A phenylalanine on a surface loop, with a leucine, a proline and a tryptophan close by, lay at the heart of the site we will look at. The target was the chi subunit of DNA polymerase III from Acidobacteriota, and the binder was a helical miniprotein of 66 residues. All structures and changes in binding here were computed, and none has been tested by experiment.

Target: MARLELHPLPGAKRAAEVADLAARLHGERRRVVIWVSDEGRARILDDFLWTSDKLAFLPHAVWAEGVDVADEPVVLVSRPANPNRADVLLVGDGLPPLDWAASFAEVHDLVAPGEAGEERRAHWQQLTSSGADAEPTR

Starting binder: MSEEEIRKALREMAEKLGPDKTLEAFLKVFGGDKDEIVIFLNELYKKFRNDPEIKRFLREIHRRLQ

A model of the two together, with the target as the first chain:
């Protein structure tokens, strides 16, 4: 079962927190896939990653069909794929399919307070509940 | 300097110097300013996004800078 890491998102700066977490994972020598909900949002996040902290070297690429990104340490995807053989999934935006997310060794998401954060927690609860050891015996 | 000239220079550094000596050269050129080297590496990585060999070399340089 994938290890799930839910990080607090106290403000409205999701992209900045994603960039910071991606940089930390990369600094730990992890290979990362970043989920984004569509190609447009992937381009926006890609541009943000290039411009948000020029003092942090975060090599990354956006995956598209036919593009070879196998050697990239960080790859943005908008479809369920693992083109750089990452063991870490980081949620950029949206909510990825649970079965696909479960294929990673670790999953990282950012969770805001309030209703939006409750939706994300409910999504991930389905993953842990399906594989949890805590359900009642019967 | 054109993109093609920069590409040739980077490939020559990769072949003849390797990442350690290339980093030493960058440190000399930038007066030991590691932040300027990181900014330079980012610009090169974006410029040569379609060149896996150059990208690998840039990642190796950065690893030695840390």
């Amino acid at each position: 079962m994938a290890r799930l890491e839910l990080h607090p998102l106290p403000g409205a700066k999701r992209a900045a927190e994603v960039a910071d977490l991606a940089a930390r994972l990369h600094g730990e020598r992890r290979r990362v896939v970043i989920w984004v909900s569509d190609e447009g949002r992937a381009r926006i996040l890609d541009d943000f990653l290039w411009t948000s902290d020029k003092l942090a070297f975060l090599p990354h690429a956006v995956w598209a069909e036919g593009v070879d990104v196998a050697d990239e340490p960080v790859v943005l995807v908008s479809r369920p794929a693992n083109p750089n053989r990452a063991d870490v999934l980081l949620v950029g935006d949206g909510l990825p399919p649970l079965d696909w997310a479960a294929s990673f060794a670790e999953v990282h998401d950012l969770v805001a307070p309030g209703e939006a954060g409750e939706e994300r927690r409910a999504h991930w609860q389905q993953l842990t509940s399906s594989g949890a050891d805590a359900e009642p015996t019967r | 300097m054109s993109e093609e000239e920069i590409r040739k220079a980077l490939r020559e550094m990769a072949e003849k110097l390797g990442p350690d000596k290339t980093l030493e050269a960058f440190l000399k050129v930038f007066g030991g300013d590691k932040d300027e080297i990181v900014i330079f590496l980012n610009e090169l990585y974006k410029k040569f996004r379609n060149d896996p060999e150059i990208k690998r070399f840039l990642r190796e340089i950065h690893r030695r800078l840390q």

That phenylalanine was the target's Phe57. The binder laid its third helix across it and the target's Trp50, Lys54, Leu55 and Pro59, while its fourth helix reached the target's acidic Asp71 and Glu72. Every substitution you will see was in the binder, and each design was built on, and compared with, the best design so far.

## Valines at 42 and 59

We begin with Asn42Val + Arg59Val, which lowered computed binding. The binder's Asn42, in helix 3, had hydrogen-bonded to the backbone of target Lys54 and rested against Phe57. Its Arg59, in helix 4, had lain against target Pro59 and Pro73 and bonded to the Asp71 backbone. A valine side chain can make neither bond, which may explain the drop, but the model found no reliable pose and the blame could not be divided.

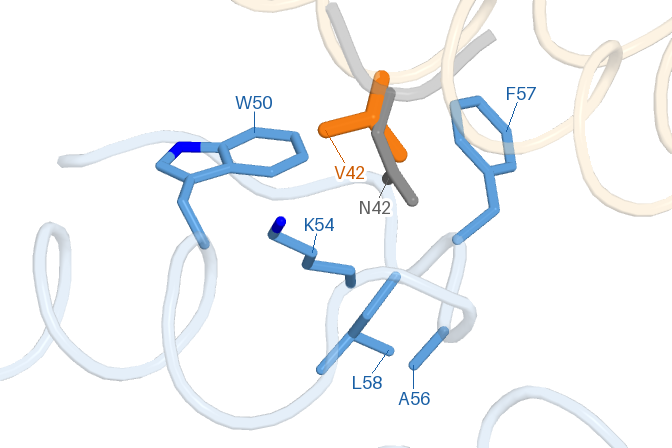
Asn42Val near target Trp50, Lys54 and Phe57, with the old side chain in gray, the new one in orange and target residues in blue. Dashes in these pictures mark polar contacts in a single prediction; a bond that most other predictions lack is treated as absent in the text.

## Tryptophan at 38

With Val38Trp, the binder was much less likely to bind, by the model. Val38 had sat in helix 3 against the target's Leu55 and Phe57. Tryptophan suits greasy neighbors, but its double ring probably needed more room than they left. The complex could not be modeled with confidence.

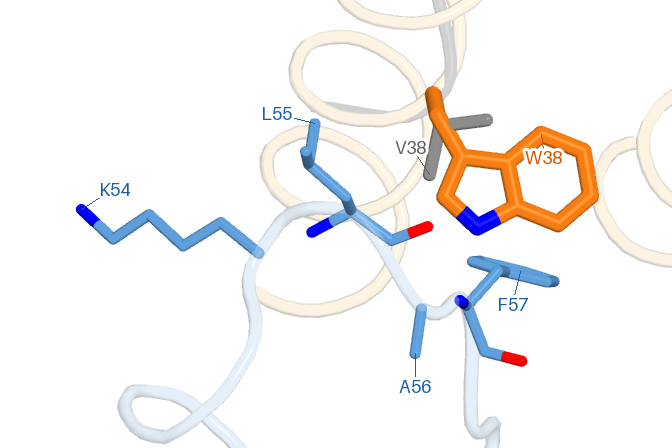
Val38Trp laid onto the earlier design's pose, beside target Leu55 and Phe57.

## Isoleucine at 38, aspartate at 55

Computed binding fell sharply for Val38Ile + Lys55Asp. Isoleucine added a carbon where valine had met target Leu55 and Phe57. In helix 4, aspartate replaced a lysine that had formed a salt bridge with target Glu72, so an attraction plausibly became a repulsion. With no dependable pose, either substitution could have been responsible.

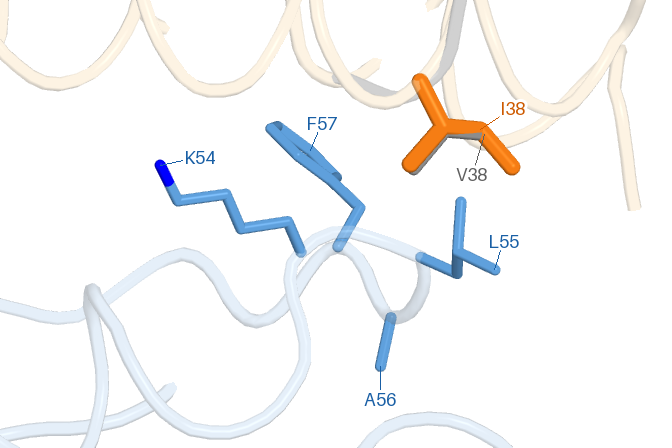
Val38Ile superimposed on the earlier design's pose, with target Lys54, Leu55 and Phe57.

## Leucine at 35, tryptophan at 45

Asp35Leu + Tyr45Trp sent computed binding far down. Both positions were in helix 3, where Asp35 had touched target Leu55. Tyr45 had been doing two jobs: its ring nestled against target Trp50, Phe57 and Pro59, and its hydroxyl bonded to Glu72. Tryptophan is bulkier and lacks that hydroxyl, though the pose was uncertain and the leucine may have contributed.

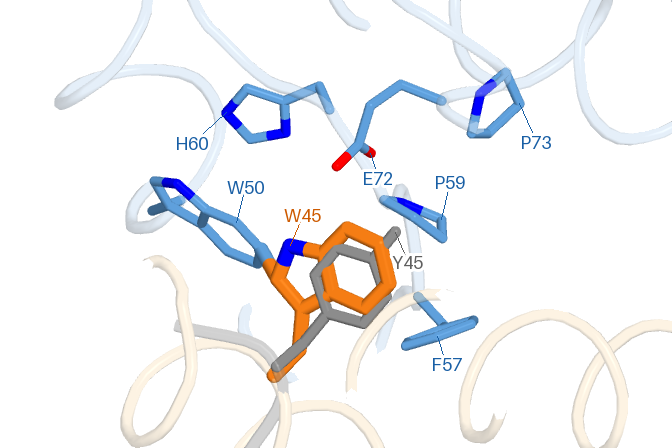
Tyr45Trp among target Trp50, Phe57, Pro59 and Glu72.

## Isoleucine at 45, leucine at 62

By the model, Tyr45Ile + His62Leu made binding much less likely. Isoleucine offered neither a flat ring for the target's hydrophobic patch nor a hydrogen bond for Glu72. Leucine replaced a helix 4 histidine that had leaned on target Phe57. No convincing complex emerged, and the two effects could not be separated.

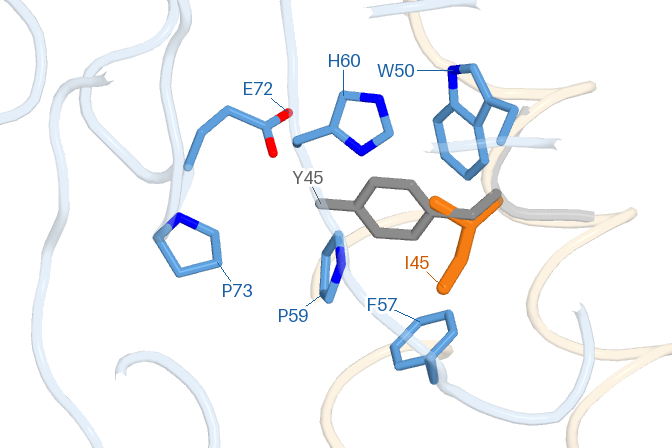
Tyr45Ile placed on the earlier design's pose, near target Trp50, Phe57, Pro59 and Glu72.

## Lysine at 11

Arg11Lys left computed binding about where it was. This position lay in helix 1, and neither side chain made lasting contact with the target. Exchanging one positive residue for another away from the interface presumably changed little, and the substitution was not kept.

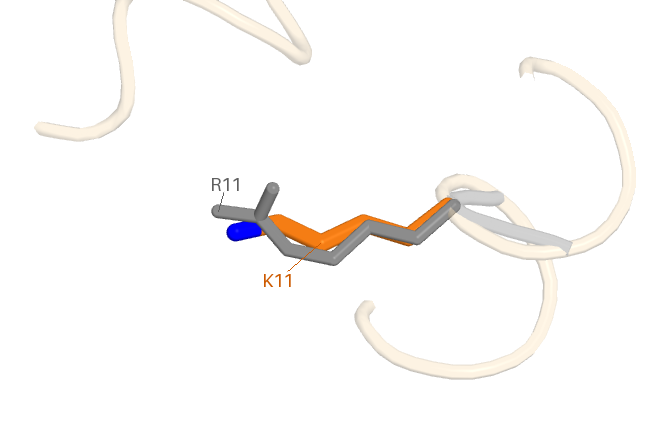
Arg11Lys, with no target residue near enough to be drawn.

## Glutamine at 59

Computed binding went down with Arg59Gln. The glutamine still lay against the target's Pro59 and Pro73, but the hydrogen bond to the Asp71 backbone was gone. So covering the prolines seemed to be only part of the job. Arginine's reach, and its positive charge beside an acidic loop, probably mattered too.

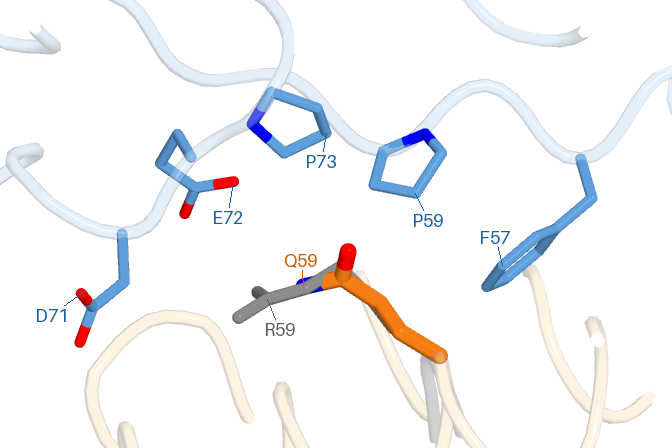
Arg59Gln alongside target Pro59, Asp71, Glu72 and Pro73.

## Alanine at 62

His62Ala raised computed binding and replaced the starting binder as the best design so far. Alanine touched target Phe57, just as histidine had, so the contacts alone did not explain the gain. Perhaps a methyl group fitted more comfortably against the ring, or alanine's preference for helices steadied helix 4.

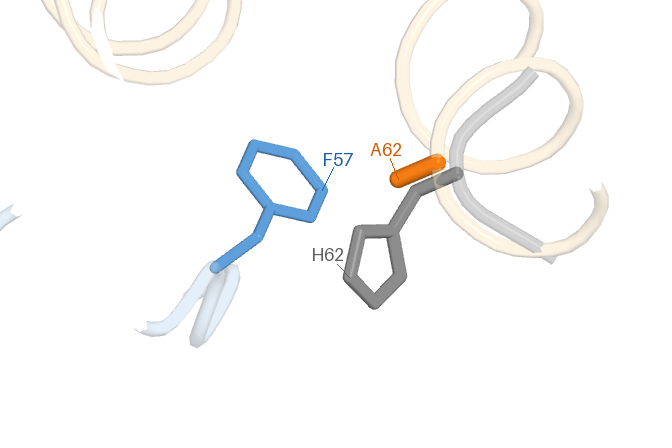
His62Ala next to target Phe57.

## Lysine at 42

With Asn42Lys, computed binding rose substantially, and the lysine was carried forward with Ala62. Asparagine had hydrogen-bonded only to the backbone of target Lys54. Lysine bonded to the backbone at Trp50, Asp53, Lys54 and Ala56, while also lying against Trp50, Ala56 and Phe57.

Think about why that might work. Backbone carbonyl oxygens carry partial negative charge, and a loop that turns several of them inward makes a good seat for an ammonium group. Lysine could apparently reach that seat while its carbon chain covered the hydrophobic rim. The binder's Val38 and Leu41 lost contact with Phe57, evidently an affordable price.

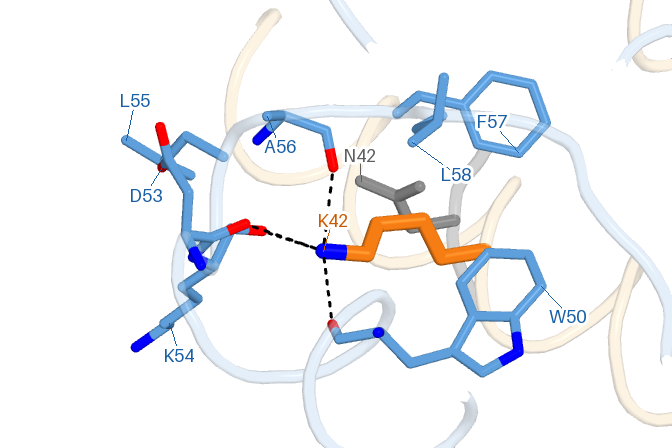
Asn42Lys with target Trp50, Asp53, Lys54, Ala56 and Phe57.

## Isoleucine at 49, arginine at 55

Arg49Ile + Lys55Arg made the binder more likely to bind, by the model, and both joined the best design so far. In the loop after helix 3, Arg49 had made no stable contact, whereas isoleucine settled against target Val67. At position 55, arginine kept the salt bridge to Glu72 and added a hydrogen bond to the backbone of target His60. Each brought something plausible, but this design alone could not apportion the credit.

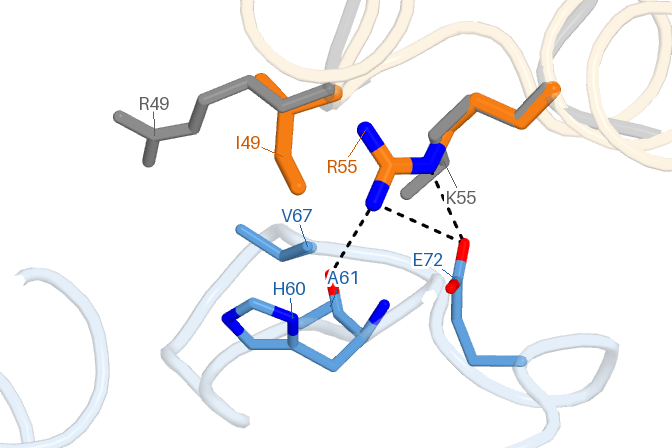
Arg49Ile + Lys55Arg with target His60, Ala61, Val67 and Glu72.

## Phenylalanine at 45

Tyr45Phe brought a steep fall in computed binding. Notice how little had changed: the ring that had met target Trp50, Phe57, Pro59 and Glu72 remained, and only the hydroxyl was removed. Yet the model could no longer place the binder reliably. This suggested that the hydrogen bond to Glu72 was central to the interface.

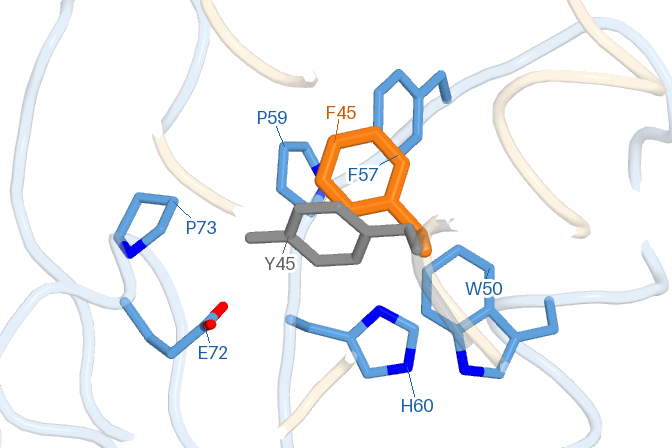
Tyr45Phe overlaid on the earlier design's pose, among target Trp50, Phe57, Pro59 and Glu72.

## Tyrosine at 38

The model rated Val38Tyr less likely to bind. By this stage valine touched only target Leu55, and tyrosine gave up that contact for one with Phe57. Pairing aromatic rings can sound attractive, but taken with the earlier tryptophan, this result suggested that the position suited a compact side chain.

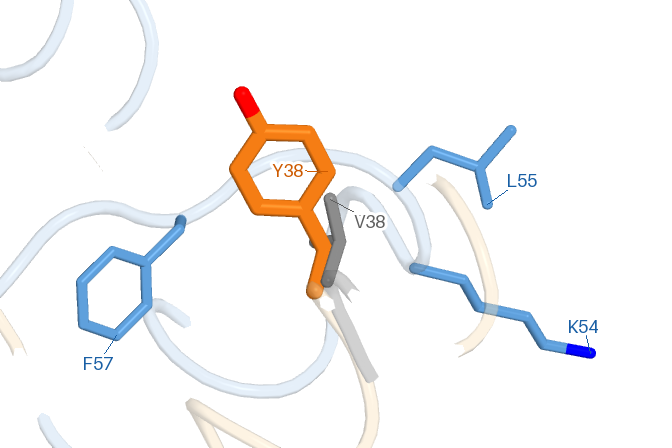
Val38Tyr beside target Lys54, Leu55 and Phe57.

## Glycine at 63

Computed binding was essentially unchanged by Arg63Gly. Near the end of helix 4, the binder's arginine had sat close to the target's Arg29, positive against positive, and glycine made no persistent contact. The repulsion may have been weak, or its removal offset by glycine's poor fit in a helix. Arg63 stayed.

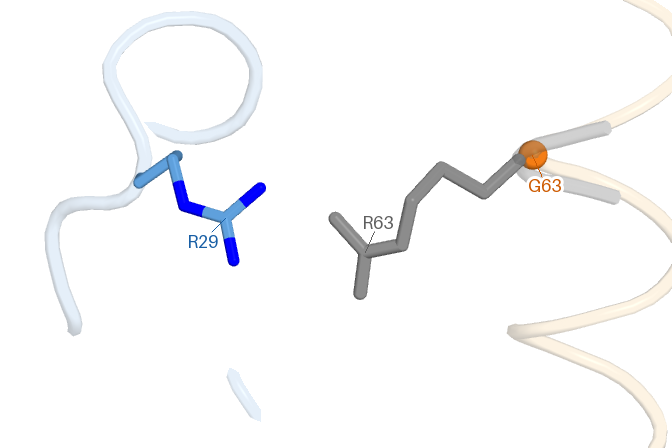
Arg63Gly near target Arg29.

## Tyrosine at 55

For Arg55Tyr, computed binding dropped a long way. Tyrosine lay against target Asp71 and Glu72, but it lost both the salt bridge and the bond to the His60 backbone. The binder's Ile49 also shifted from target Val67 to Ala61. A neutral ring was apparently a poor replacement for a positive charge on this acidic surface.

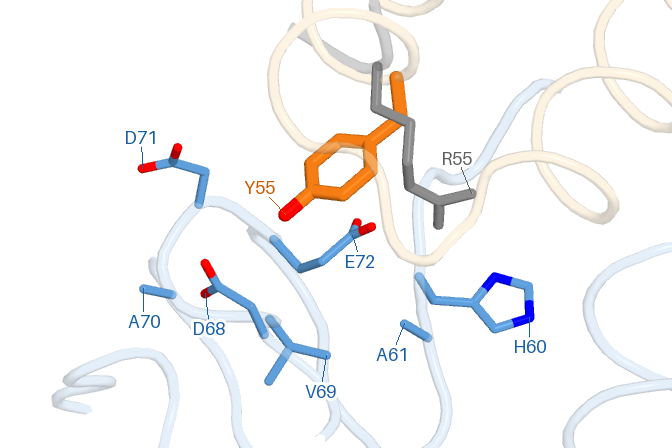
Arg55Tyr with target His60, Ala61, Asp71 and Glu72.

## Serine at 35, leucine at 45

Asp35Ser + Tyr45Leu was far less likely to bind, by the model, and gave no trustworthy pose. Serine shortened a side chain that had touched target Leu55, while leucine removed both the tyrosine ring and its bond to Glu72. Given the phenylalanine result, losing the tyrosine could have been enough, so we learned little about position 35.

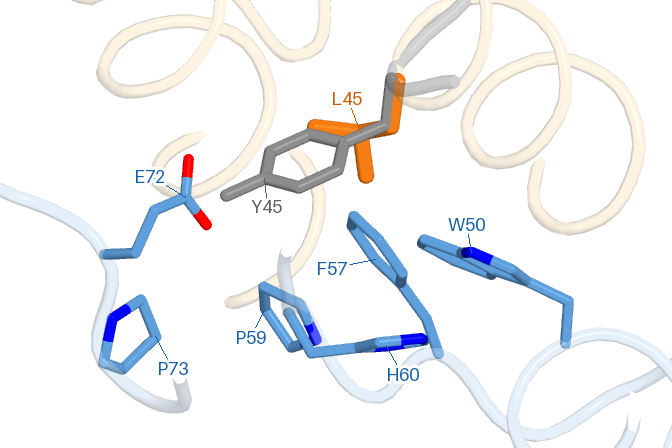
Tyr45Leu set onto the earlier design's pose, with target Trp50, Phe57, Pro59 and Glu72.

## Leucine at 39

Ile39Leu made no appreciable difference to computed binding. In helix 3, isoleucine had rested on target Leu55, and leucine rested on the neighboring Lys54. One hydrophobic contact seemed about as useful as the other, and Ile39 was retained.

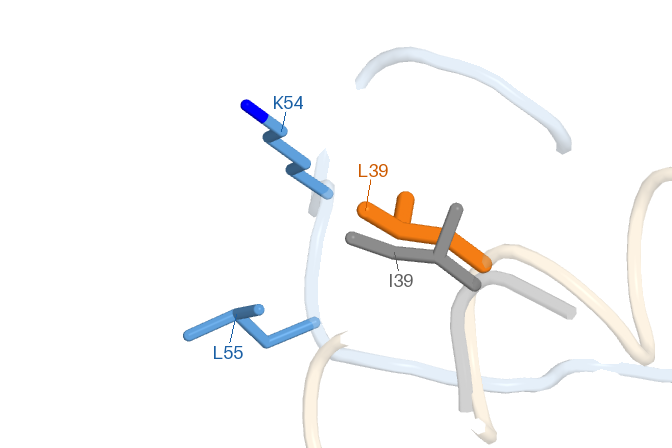
Ile39Leu against target Lys54 and Leu55.

## Lysine at 55

Computed binding declined with Arg55Lys, which restored the original residue while keeping Ile49. The salt bridge to target Glu72 survived, but the bond to the His60 backbone did not. Elsewhere, the binder's Arg59 lost its bond to the Asp71 backbone and its Pro52 left target Asp68, although its Asn50 gained a bond to the Asp68 backbone.

This isolated a benefit of arginine that the earlier pair had left ambiguous. Its broad guanidinium group could apparently serve the glutamate and the backbone together, as lysine's tip did not.

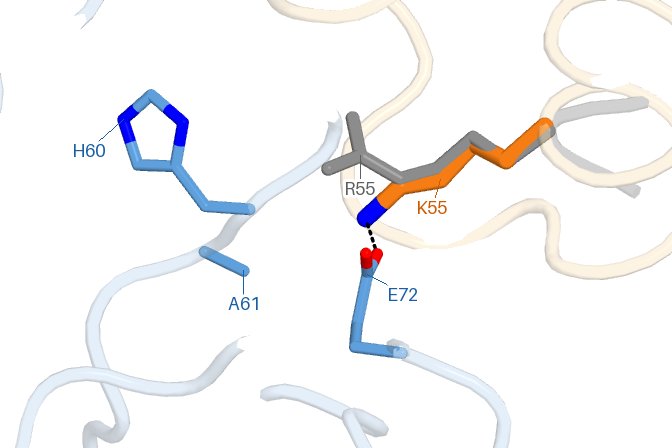
Arg55Lys near target His60, Ala61 and Glu72.

## What this target wanted

The best design overall carried Asn42Lys + Arg49Ile + Lys55Arg + His62Ala. Its computed binding was far above that of the starting binder, and its interface was modeled with confidence.

Final binder: MSEEEIRKALREMAEKLGPDKTLEAFLKVFGGDKDEIVIFLKELYKKFINDPEIRRFLREIARRLQ

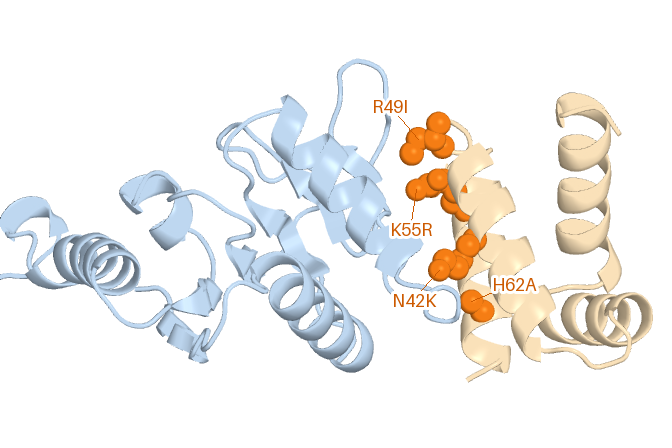
The whole final complex, with the target in pale blue, the binder in pale orange and side chains that differ from the start as orange spheres.

So what should you take away? The predictions favored a binder that covered the hydrophobic patch around target Phe57 while placing hydrogen-bond donors precisely, many of them against exposed backbone. In helix 3, that meant lysine at 42, reaching into the target's backbone between Trp50 and Ala56, and tyrosine at 45, with its ring on the patch and its hydroxyl on Glu72. In helix 4, it meant arginines at 55 and 59, engaging Glu72 and the backbone of His60 and Asp71.

Around those anchors, the model preferred modest hydrophobic side chains: valine at 38, isoleucine or leucine at 39, and alanine at 62. Isoleucine at 49 met target Val67, though its own contribution remained uncertain. Binder positions 11 and 63 were indifferent to the substitutions tried.

The predictions argued against large rings at 38, against replacing Tyr45 even with phenylalanine, and against giving up either arginine at 55 or 59. Above all, they favored side chains that made several kinds of contact at once, where even a close chemical relative could fall short.